# Mutating a nanobody against a Burkholderiaceae BPSL0761 family protein

The surface this nanobody covers is made of two helical stretches and the loop that joins them. It belongs to a BPSL0761 family protein from Burkholderiaceae, and it mixes hydrophobic side chains with charged and polar ones.

Target sequence: MMTIPTERTKAVLDTRDFLKILSNAEEVTIPGLVQSVATSLLRHYPLVVDLDISASVLPSIWASPLTLERDEKGVARALRATFRTSTDRK

Starting nanobody: QVQLQESGGGLVQAGGSLRLSCAASGSTLRGALVGWYRQAPGKQRELVAVIFSDITNYADSVKGRFTISRDNAKNTVYLQMDSLRPEDTAVYYCNAILPDDPKRSYWGQGTQVTVSS

In silico complex, binder last:
Amino acid sequence: MMTIPTERTKAVLDTRDFLKILSNAEEVTIPGLVQSVATSLLRHYPLVVDLDISASVLPSIWASPLTLERDEKGVARALRATFRTSTDRK
Amino acid sequence: QVQLQESGGGLVQAGGSLRLSCAASGSTLRGALVGWYRQAPGKQRELVAVIFSDITNYADSVKGRFTISRDNAKNTVYLQMDSLRPEDTAVYYCNAILPDDPKRSYWGQGTQVTVSS
């Protein structure tokens, strides 16, 4: 486990801010910016195991990721395949 | 009321350095997408550098010479410009998009940078 709690928290907060910018801004046209930011944010973004542990301690806030039925067809698999090649960096 | 104030421009010889500052009032730049743009006479405004959190990106023409950085305690974004060339002569503007008001971008008034050969 290379991510310390402060790094994980910062990644979540920064991701929230970036999603706000993307959701309501005019299209961001800077070449490569979205990919660069997404890659950096994912480096310390919570893993599935982090969410599972958190849910076991704080079940009123988090559900266990193992009991959720997420979209496992199409889009989610394509994103995970692409993400897997990106998440191997440190 | 959000305002951006650029400073640090001036006249400098080729090969010299300048540091531009973009100080914000009325809102925090924490979480903002902040960019430095420049416009030379008769040319379109172009992006020079951008920062979000600690993630930076640069135009090819300035990579290795310019460094964008942020100091959240001072609510200020900087552009350190080294190895300046006459073609860097322009008015430099900062722009910010805030996560709490992402439909609106904020611009400073600009600061002139003139690089003499």

The structures, and every effect on binding described here, come from a model that predicts and evaluates the complex, not from measurement. Residues are numbered sequentially along each chain, without an antibody numbering scheme.

At the start, binder F52 in CDR2 lies against target D14, D17, F18, I21 and V37. Beside it, binder S53 and D54 make polar contacts, and binder I55 rests on target V37 and S40. Binder L33 in CDR1 meets target I21 and the target's own L33, while framework residues L47 and V50 cover target I30. CDR3 runs along the target from D17 to A25, with a salt bridge between binder D100 and target K20.

## Candidate 1: L33F

With L33F in CDR1, the nanobody is predicted to bind worse than the starting design. The binder's leucine sits against target I21 and L33, whereas the phenylalanine version cannot be placed on the target with confidence. A rigid ring may be too bulky here, although there are no reliable new contacts to confirm it. The starting design remains the running best.

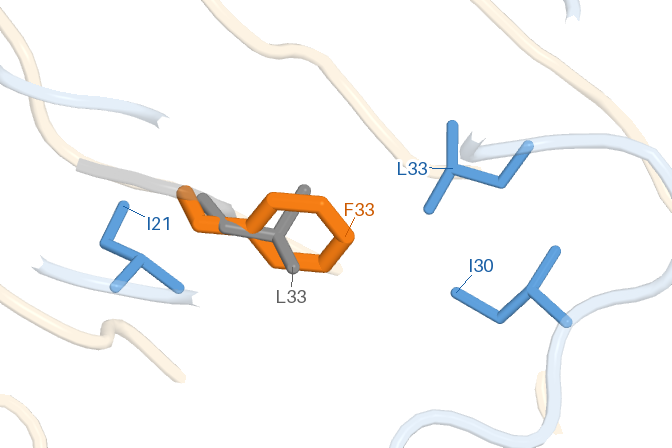
Binder L33F is shown with the old side chain in gray, the new one in orange, and target I21, I30 and L33 in blue. Dashes in these pictures mark polar contacts in a single prediction; the description keeps to bonds found in a majority of the models.

## Candidate 2: P102T

P102T in CDR3 leaves the ranking about where it was. The proline touches target K20, I21, N24 and A25, while the threonine contacts only N24 and forms a hydrogen bond with it. The polar contact may roughly make up for the lost packing. The mutation is not kept.

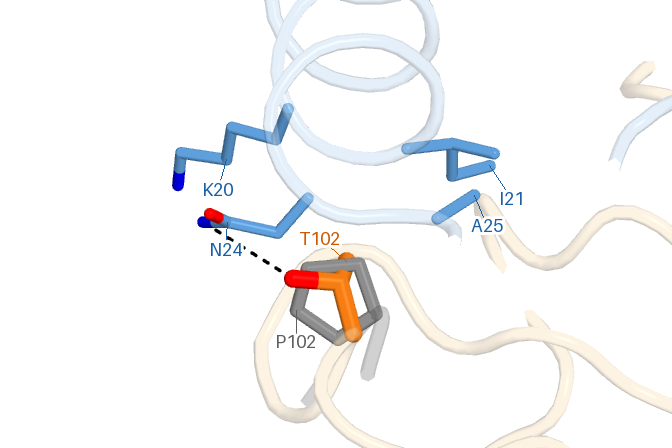
Binder P102T is shown with target K20, I21, N24 and A25.

## Candidate 3: S53M and I97V

Combining S53M in CDR2 with I97V in CDR3 ranks far lower. Binder S53 hydrogen-bonds to target K10 and D14, and binder I97 leans on target I21, but the double mutant has no dependable modelled pose. Methionine cannot replace the hydroxyl's hydrogen bonds, and valine has a shorter reach than isoleucine. Either could contribute, and both are dropped.

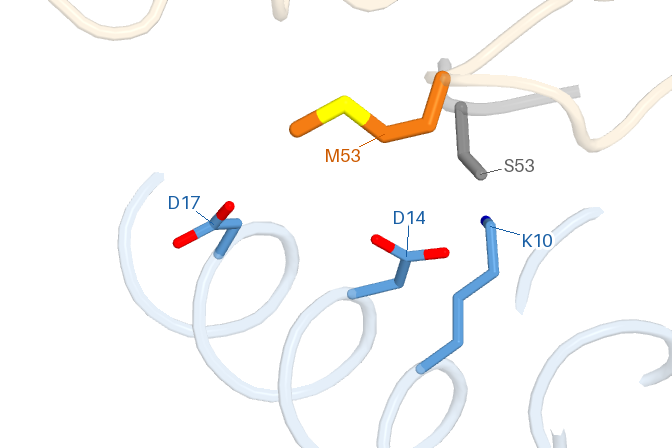
Binder S53M appears beside target K10, D14 and D17.

## Candidate 4: N57F

The CDR2 mutation N57F gives a design that is predicted to bind better. The asparagine only grazes target P31, G32 and L33. The phenylalanine settles against target I30, G32 and L33, where the loop enters the second helical stretch, and binder I55 gains contact with target L41.

Because glycine has no side chain, target G32 plausibly lets a flat ring come close and cover the neighbouring nonpolar surface. This candidate becomes the running best.

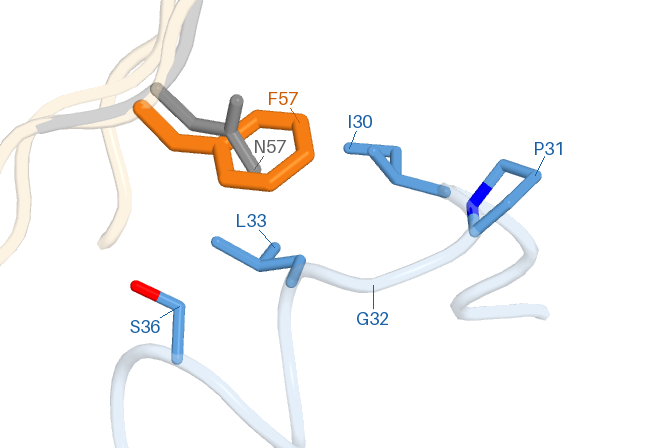
Binder N57F is drawn with target I30, P31, G32, L33 and S36.

## Candidate 5: L33K

L33K ranks far below the running best. The binder leucine's contacts with target I21 and L33 give way to a complex too uncertain to interpret. A likely cause is the cost of burying a charge between hydrophobic side chains. Taken with L33F, this suggests that the position needs both nonpolar character and the right size, and the leucine stays.

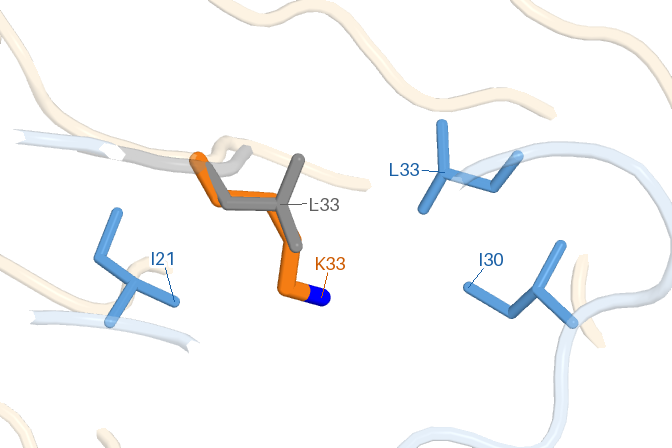
Binder L33K is shown near target I21, I30 and L33.

## Candidate 6: F52L

After F52L in CDR2, the nanobody is predicted to bind far worse. The phenylalanine spans both helical stretches, touching target D14, D17, F18 and I21 on one and V37 on the other. With leucine, no trustworthy pose emerges. Hydrophobicity alone seems insufficient, and the breadth of the ring probably matters. Binder F52 is retained.

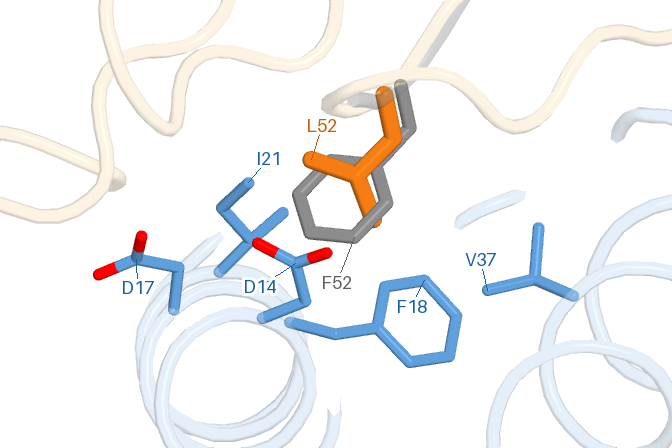
Binder F52L is shown among target D14, D17, F18, I21 and V37.

## Candidate 7: S53H and P102T

Together, S53H and P102T rank higher. At binder position 53, the serine's hydrogen bonds to target K10 and D14 are replaced by histidine bonds to D14 and D17, and the ring also lies against D14. At binder position 102, neither proline nor threonine holds a steady contact in this background.

Elsewhere, binder L33 reaches target F18, binder F52 reaches target L41, and binder I97 reaches target A25, while binder F57 loses target I30. Histidine can donate hydrogen bonds to carboxylates and extends further than serine, so it looks well suited to these aspartates. P102T alone was neutral earlier, but S53H is not tested alone, so its share remains an inference. Both mutations join N57F in the running best.

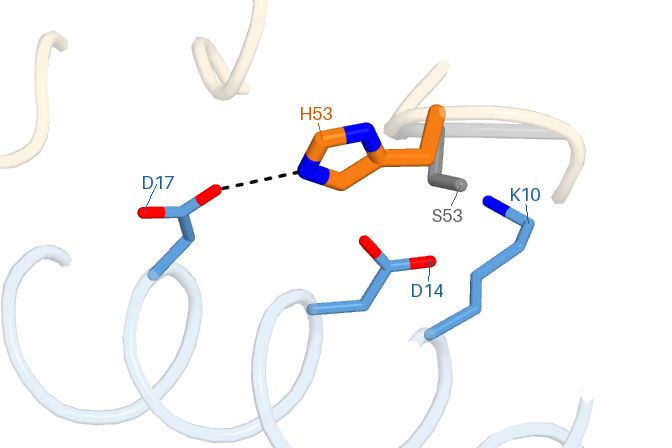
Binder S53H is drawn with target K10, D14 and D17.

## Candidate 8: R104Q

R104Q in CDR3 ranks about level with the running best. The arginine merely brushes target A25, and the glutamine makes no lasting contact. This side chain appears to contribute little to the interface, and the mutation is not carried forward.

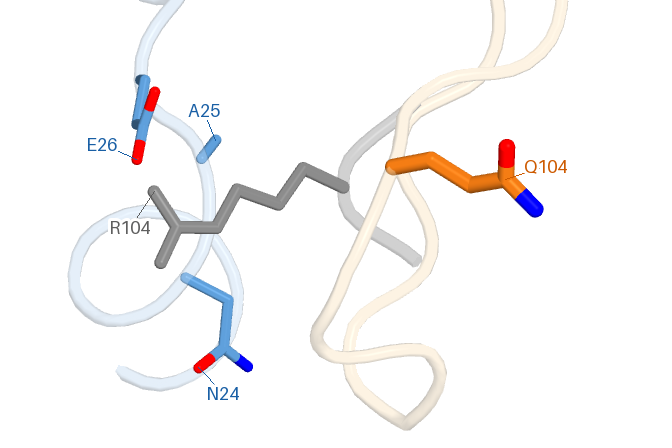
Binder R104Q appears with target N24, A25 and E26.

## Candidate 9: P99S

Predicted binding is essentially unchanged by P99S in CDR3. The proline rests on target D17, K20 and I21, and the serine keeps D17 and I21. Neither the proline ring nor its contact with target K20 seems essential. With nothing gained, the running best keeps P99.

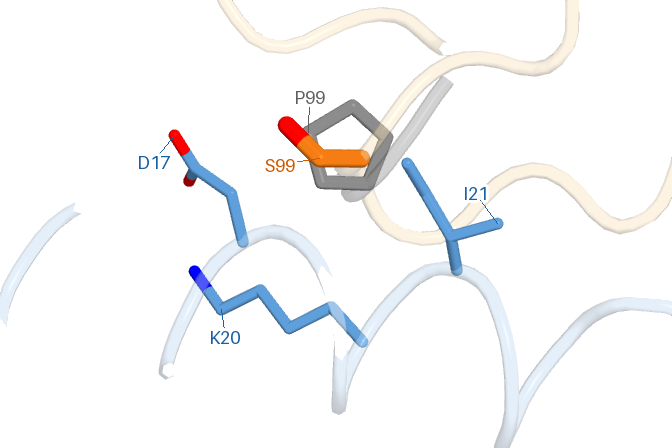
Binder P99S is shown beside target D17, K20 and I21.

## Candidate 10: I97R

The candidate carrying I97R in CDR3 is predicted to bind better. The isoleucine touches target I21 and A25. The arginine keeps target I21, extends to V28, and hydrogen-bonds to the backbone of E26 and E27. More hydrogen bonds involving backbone atoms appear nearby, linking binder T102 to target A25, binder R104 to target N24, and binder S105 to target E26.

Arginine has a nonpolar stem for packing and a guanidinium tip that can donate to several carbonyls at once. That combination may hold the target loop alongside CDR3. Although target E26 and E27 are acidic, the arginine's modelled bonds go to their main chain. I97R enters the running best.

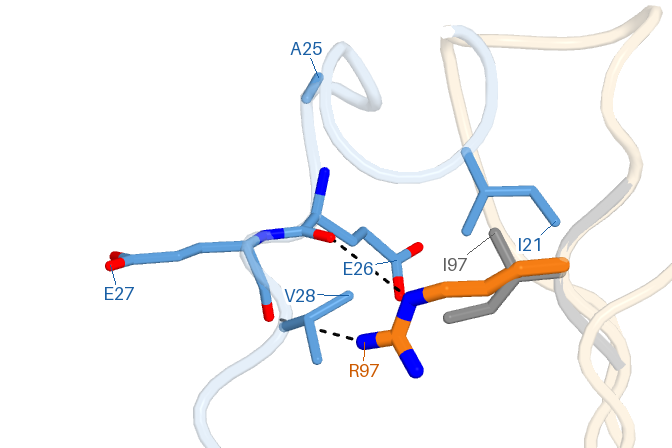
Binder I97R is drawn with target I21, A25, E26, E27 and V28.

## Candidate 11: F52L

In the background that now includes H53, R97 and T102, F52L ranks lower. The ring covers target D14, D17, F18, I21, V37 and L41, of which the leucine retains only F18. Binder L33 also loses target F18 and L33, though binder T102 picks up target K20.

The penalty is milder than in candidate 6, perhaps because the added polar contacts help hold the complex in place. Both backgrounds favor phenylalanine, which stays.

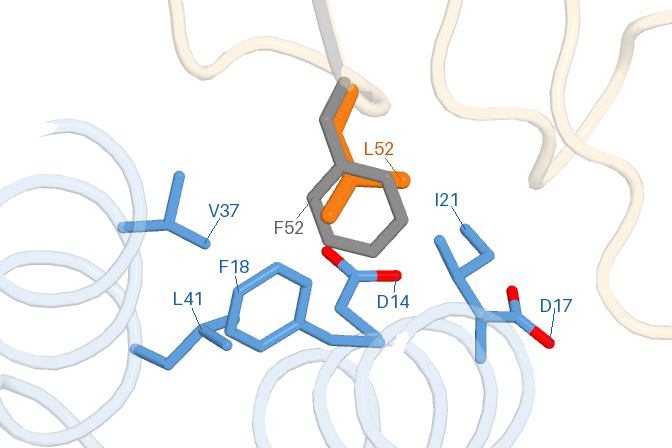
Binder F52L is shown with target D14, D17, F18, I21, V37 and L41.

## Candidate 12: F57Y and T102I

Pairing F57Y with T102I yields a design predicted to bind far worse. The tyrosine touches target G32, L33 and S36, just as the phenylalanine does. The isoleucine makes no stable contact, so the main-chain hydrogen bond between binder T102 and target A25 disappears. The bond from binder R104 to target N24 goes too, as does the contact between binder L33 and target L33.

The lost bonds suggest a shift in CDR3, since a side chain affects backbone bonding only indirectly. A cost from the tyrosine hydroxyl cannot be excluded, however. Neither mutation is kept.

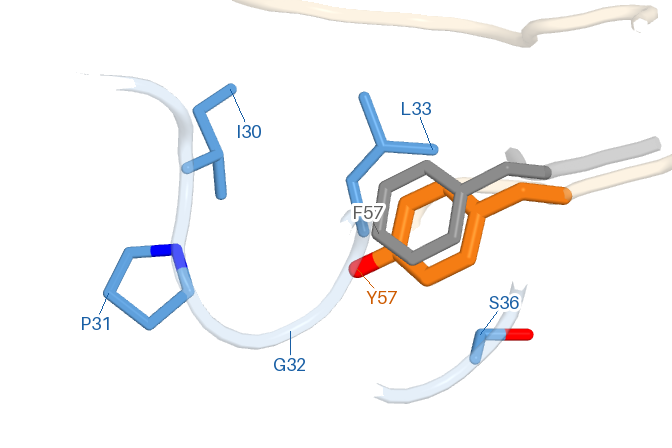
Binder F57Y appears with target I30, P31, G32, L33 and S36.

## Candidate 13: F57N

Restoring the original asparagine through F57N ranks lower. The ring's packing against target G32, L33 and S36 shrinks to glancing contact with P31, G32 and L33. Binder L33 loses target F18, and binder I55 loses target L41. This mirrors candidate 4 and suggests that the ring still supports neighbouring contacts after the other mutations. Binder F57 stays.

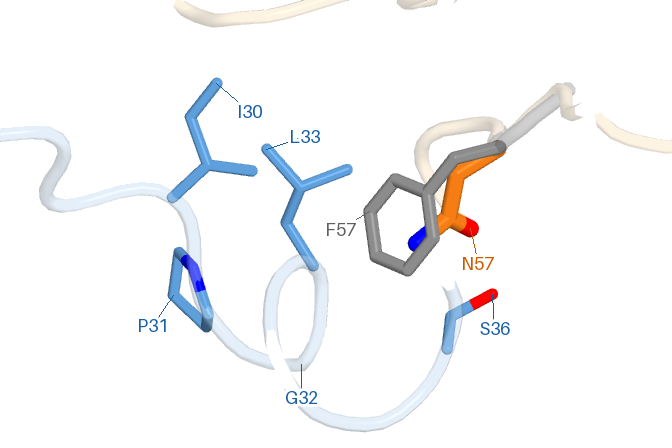
Binder F57N is drawn near target I30, P31, G32, L33 and S36.

## Candidate 14: R30Y and G31S

The CDR1 mutations R30Y and G31S make no appreciable difference to the ranking. Binder position 30 has no consistent target contact as either arginine or tyrosine. Binder position 31 only skims target D17 and I21, before and after. Both seem peripheral to the interface, and the running best is unchanged.

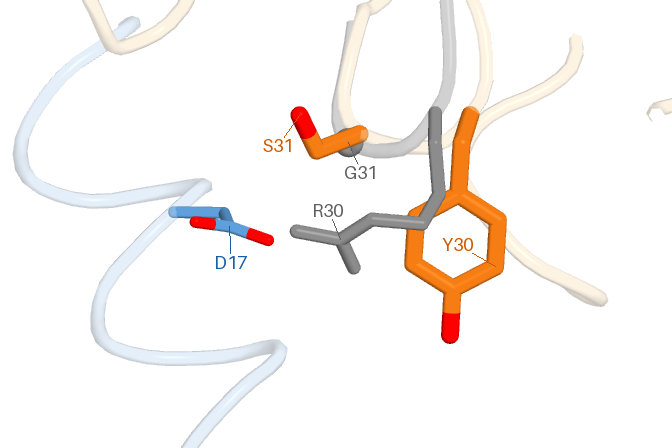
Binder G31S and R30Y are shown with target D17.

## Candidate 15: I55Y and R97E

With I55Y in CDR2 and R97E in CDR3, the design ranks far lower. The tyrosine keeps target S40 and L41 but trades V37 for D14. The glutamate retains only target I21, giving up V28 and the hydrogen bonds to the backbone of E26 and E27. Binder L33 comes away from target I21 and L33. Binder Y37 gains target I30, and binder D54 no longer sits close to the like-charged target D14, but these changes evidently do not compensate.

A carboxylate cannot donate the arginine's hydrogen bonds and may be repelled by the acidic loop. The bulkier tyrosine could also disturb the fit, so the loss cannot be assigned to one mutation. Both are discarded.

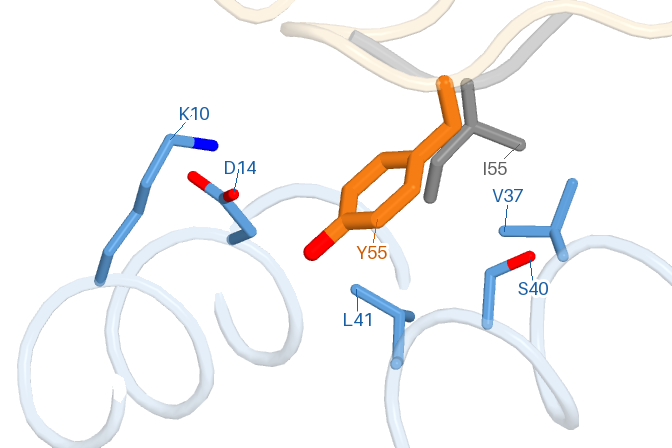
Binder I55Y is shown with target K10, D14, V37, S40 and L41.

## Candidate 16: R97K

The R97K candidate is predicted to bind worse. The lysine lies against target I21 and A25 and forms a salt bridge with E27, but it lacks the arginine's contact with V28 and its bonds to the backbone of E26 and E27. The hydrogen bonds from binder T102 to target A25 and from binder R104 to target N24 vanish, and binder L33 loses target L33.

Positive charge alone therefore seems insufficient, even with a salt bridge. The advantage of arginine probably lies in the shape and multiple donors of its tip, and R97 is retained.

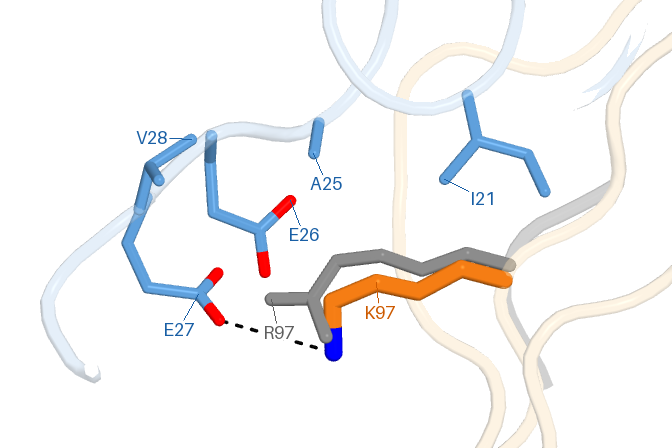
Binder R97K is drawn with target I21, A25, E26, E27 and V28.

## The design with S53H, N57F, I97R and P102T

The best design overall is candidate 10, which carries S53H, N57F, I97R and P102T. It ranks far higher than the starting nanobody, and its interface is predicted with confidence.

Final sequence: QVQLQESGGGLVQAGGSLRLSCAASGSTLRGALVGWYRQAPGKQRELVAVIFHDITFYADSVKGRFTISRDNAKNTVYLQMDSLRPEDTAVYYCNARLPDDTKRSYWGQGTQVTVSS

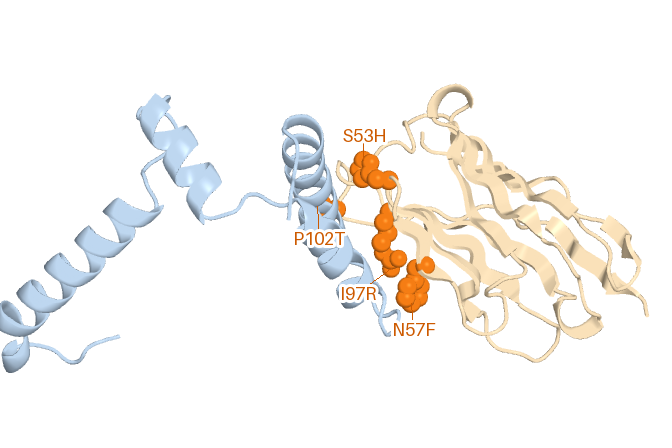
The whole final complex is shown with the target in pale blue, the binder in pale orange, and the side chains that differ from the start as orange spheres.

## What this target wants from a binder

The predictions favor a hydrophobic centre with closely fitted side chains. Binder F52 bridges the helices with a broad ring, binder L33 fits against target F18, I21 and L33, and binder F57 covers target G32, L33 and S36. Binder I55 extends this patch over target V37, S40 and L41, though it is never varied alone.

Around that centre, the predictions favor hydrogen-bond donors. Arginine at binder position 97 engages the backbone of target E26 and E27, accompanied by backbone bonding along CDR3. Histidine at binder position 53, introduced together with T102, meets target D14 and D17. Salt bridges from binder D54 to target K10 and from binder D100 to target K20 are present in both the starting and final designs, but their importance is untested. The substitutions tried at binder positions 30, 31, 99 and 104 matter little.

In the binder, the predictions argue against phenylalanine or lysine at 33, leucine at 52, asparagine at 57, and lysine as a stand-in for arginine at 97. They also strongly disfavor S53M with I97V, F57Y with T102I, and I55Y with R97E, although those warnings apply to each pair as a whole.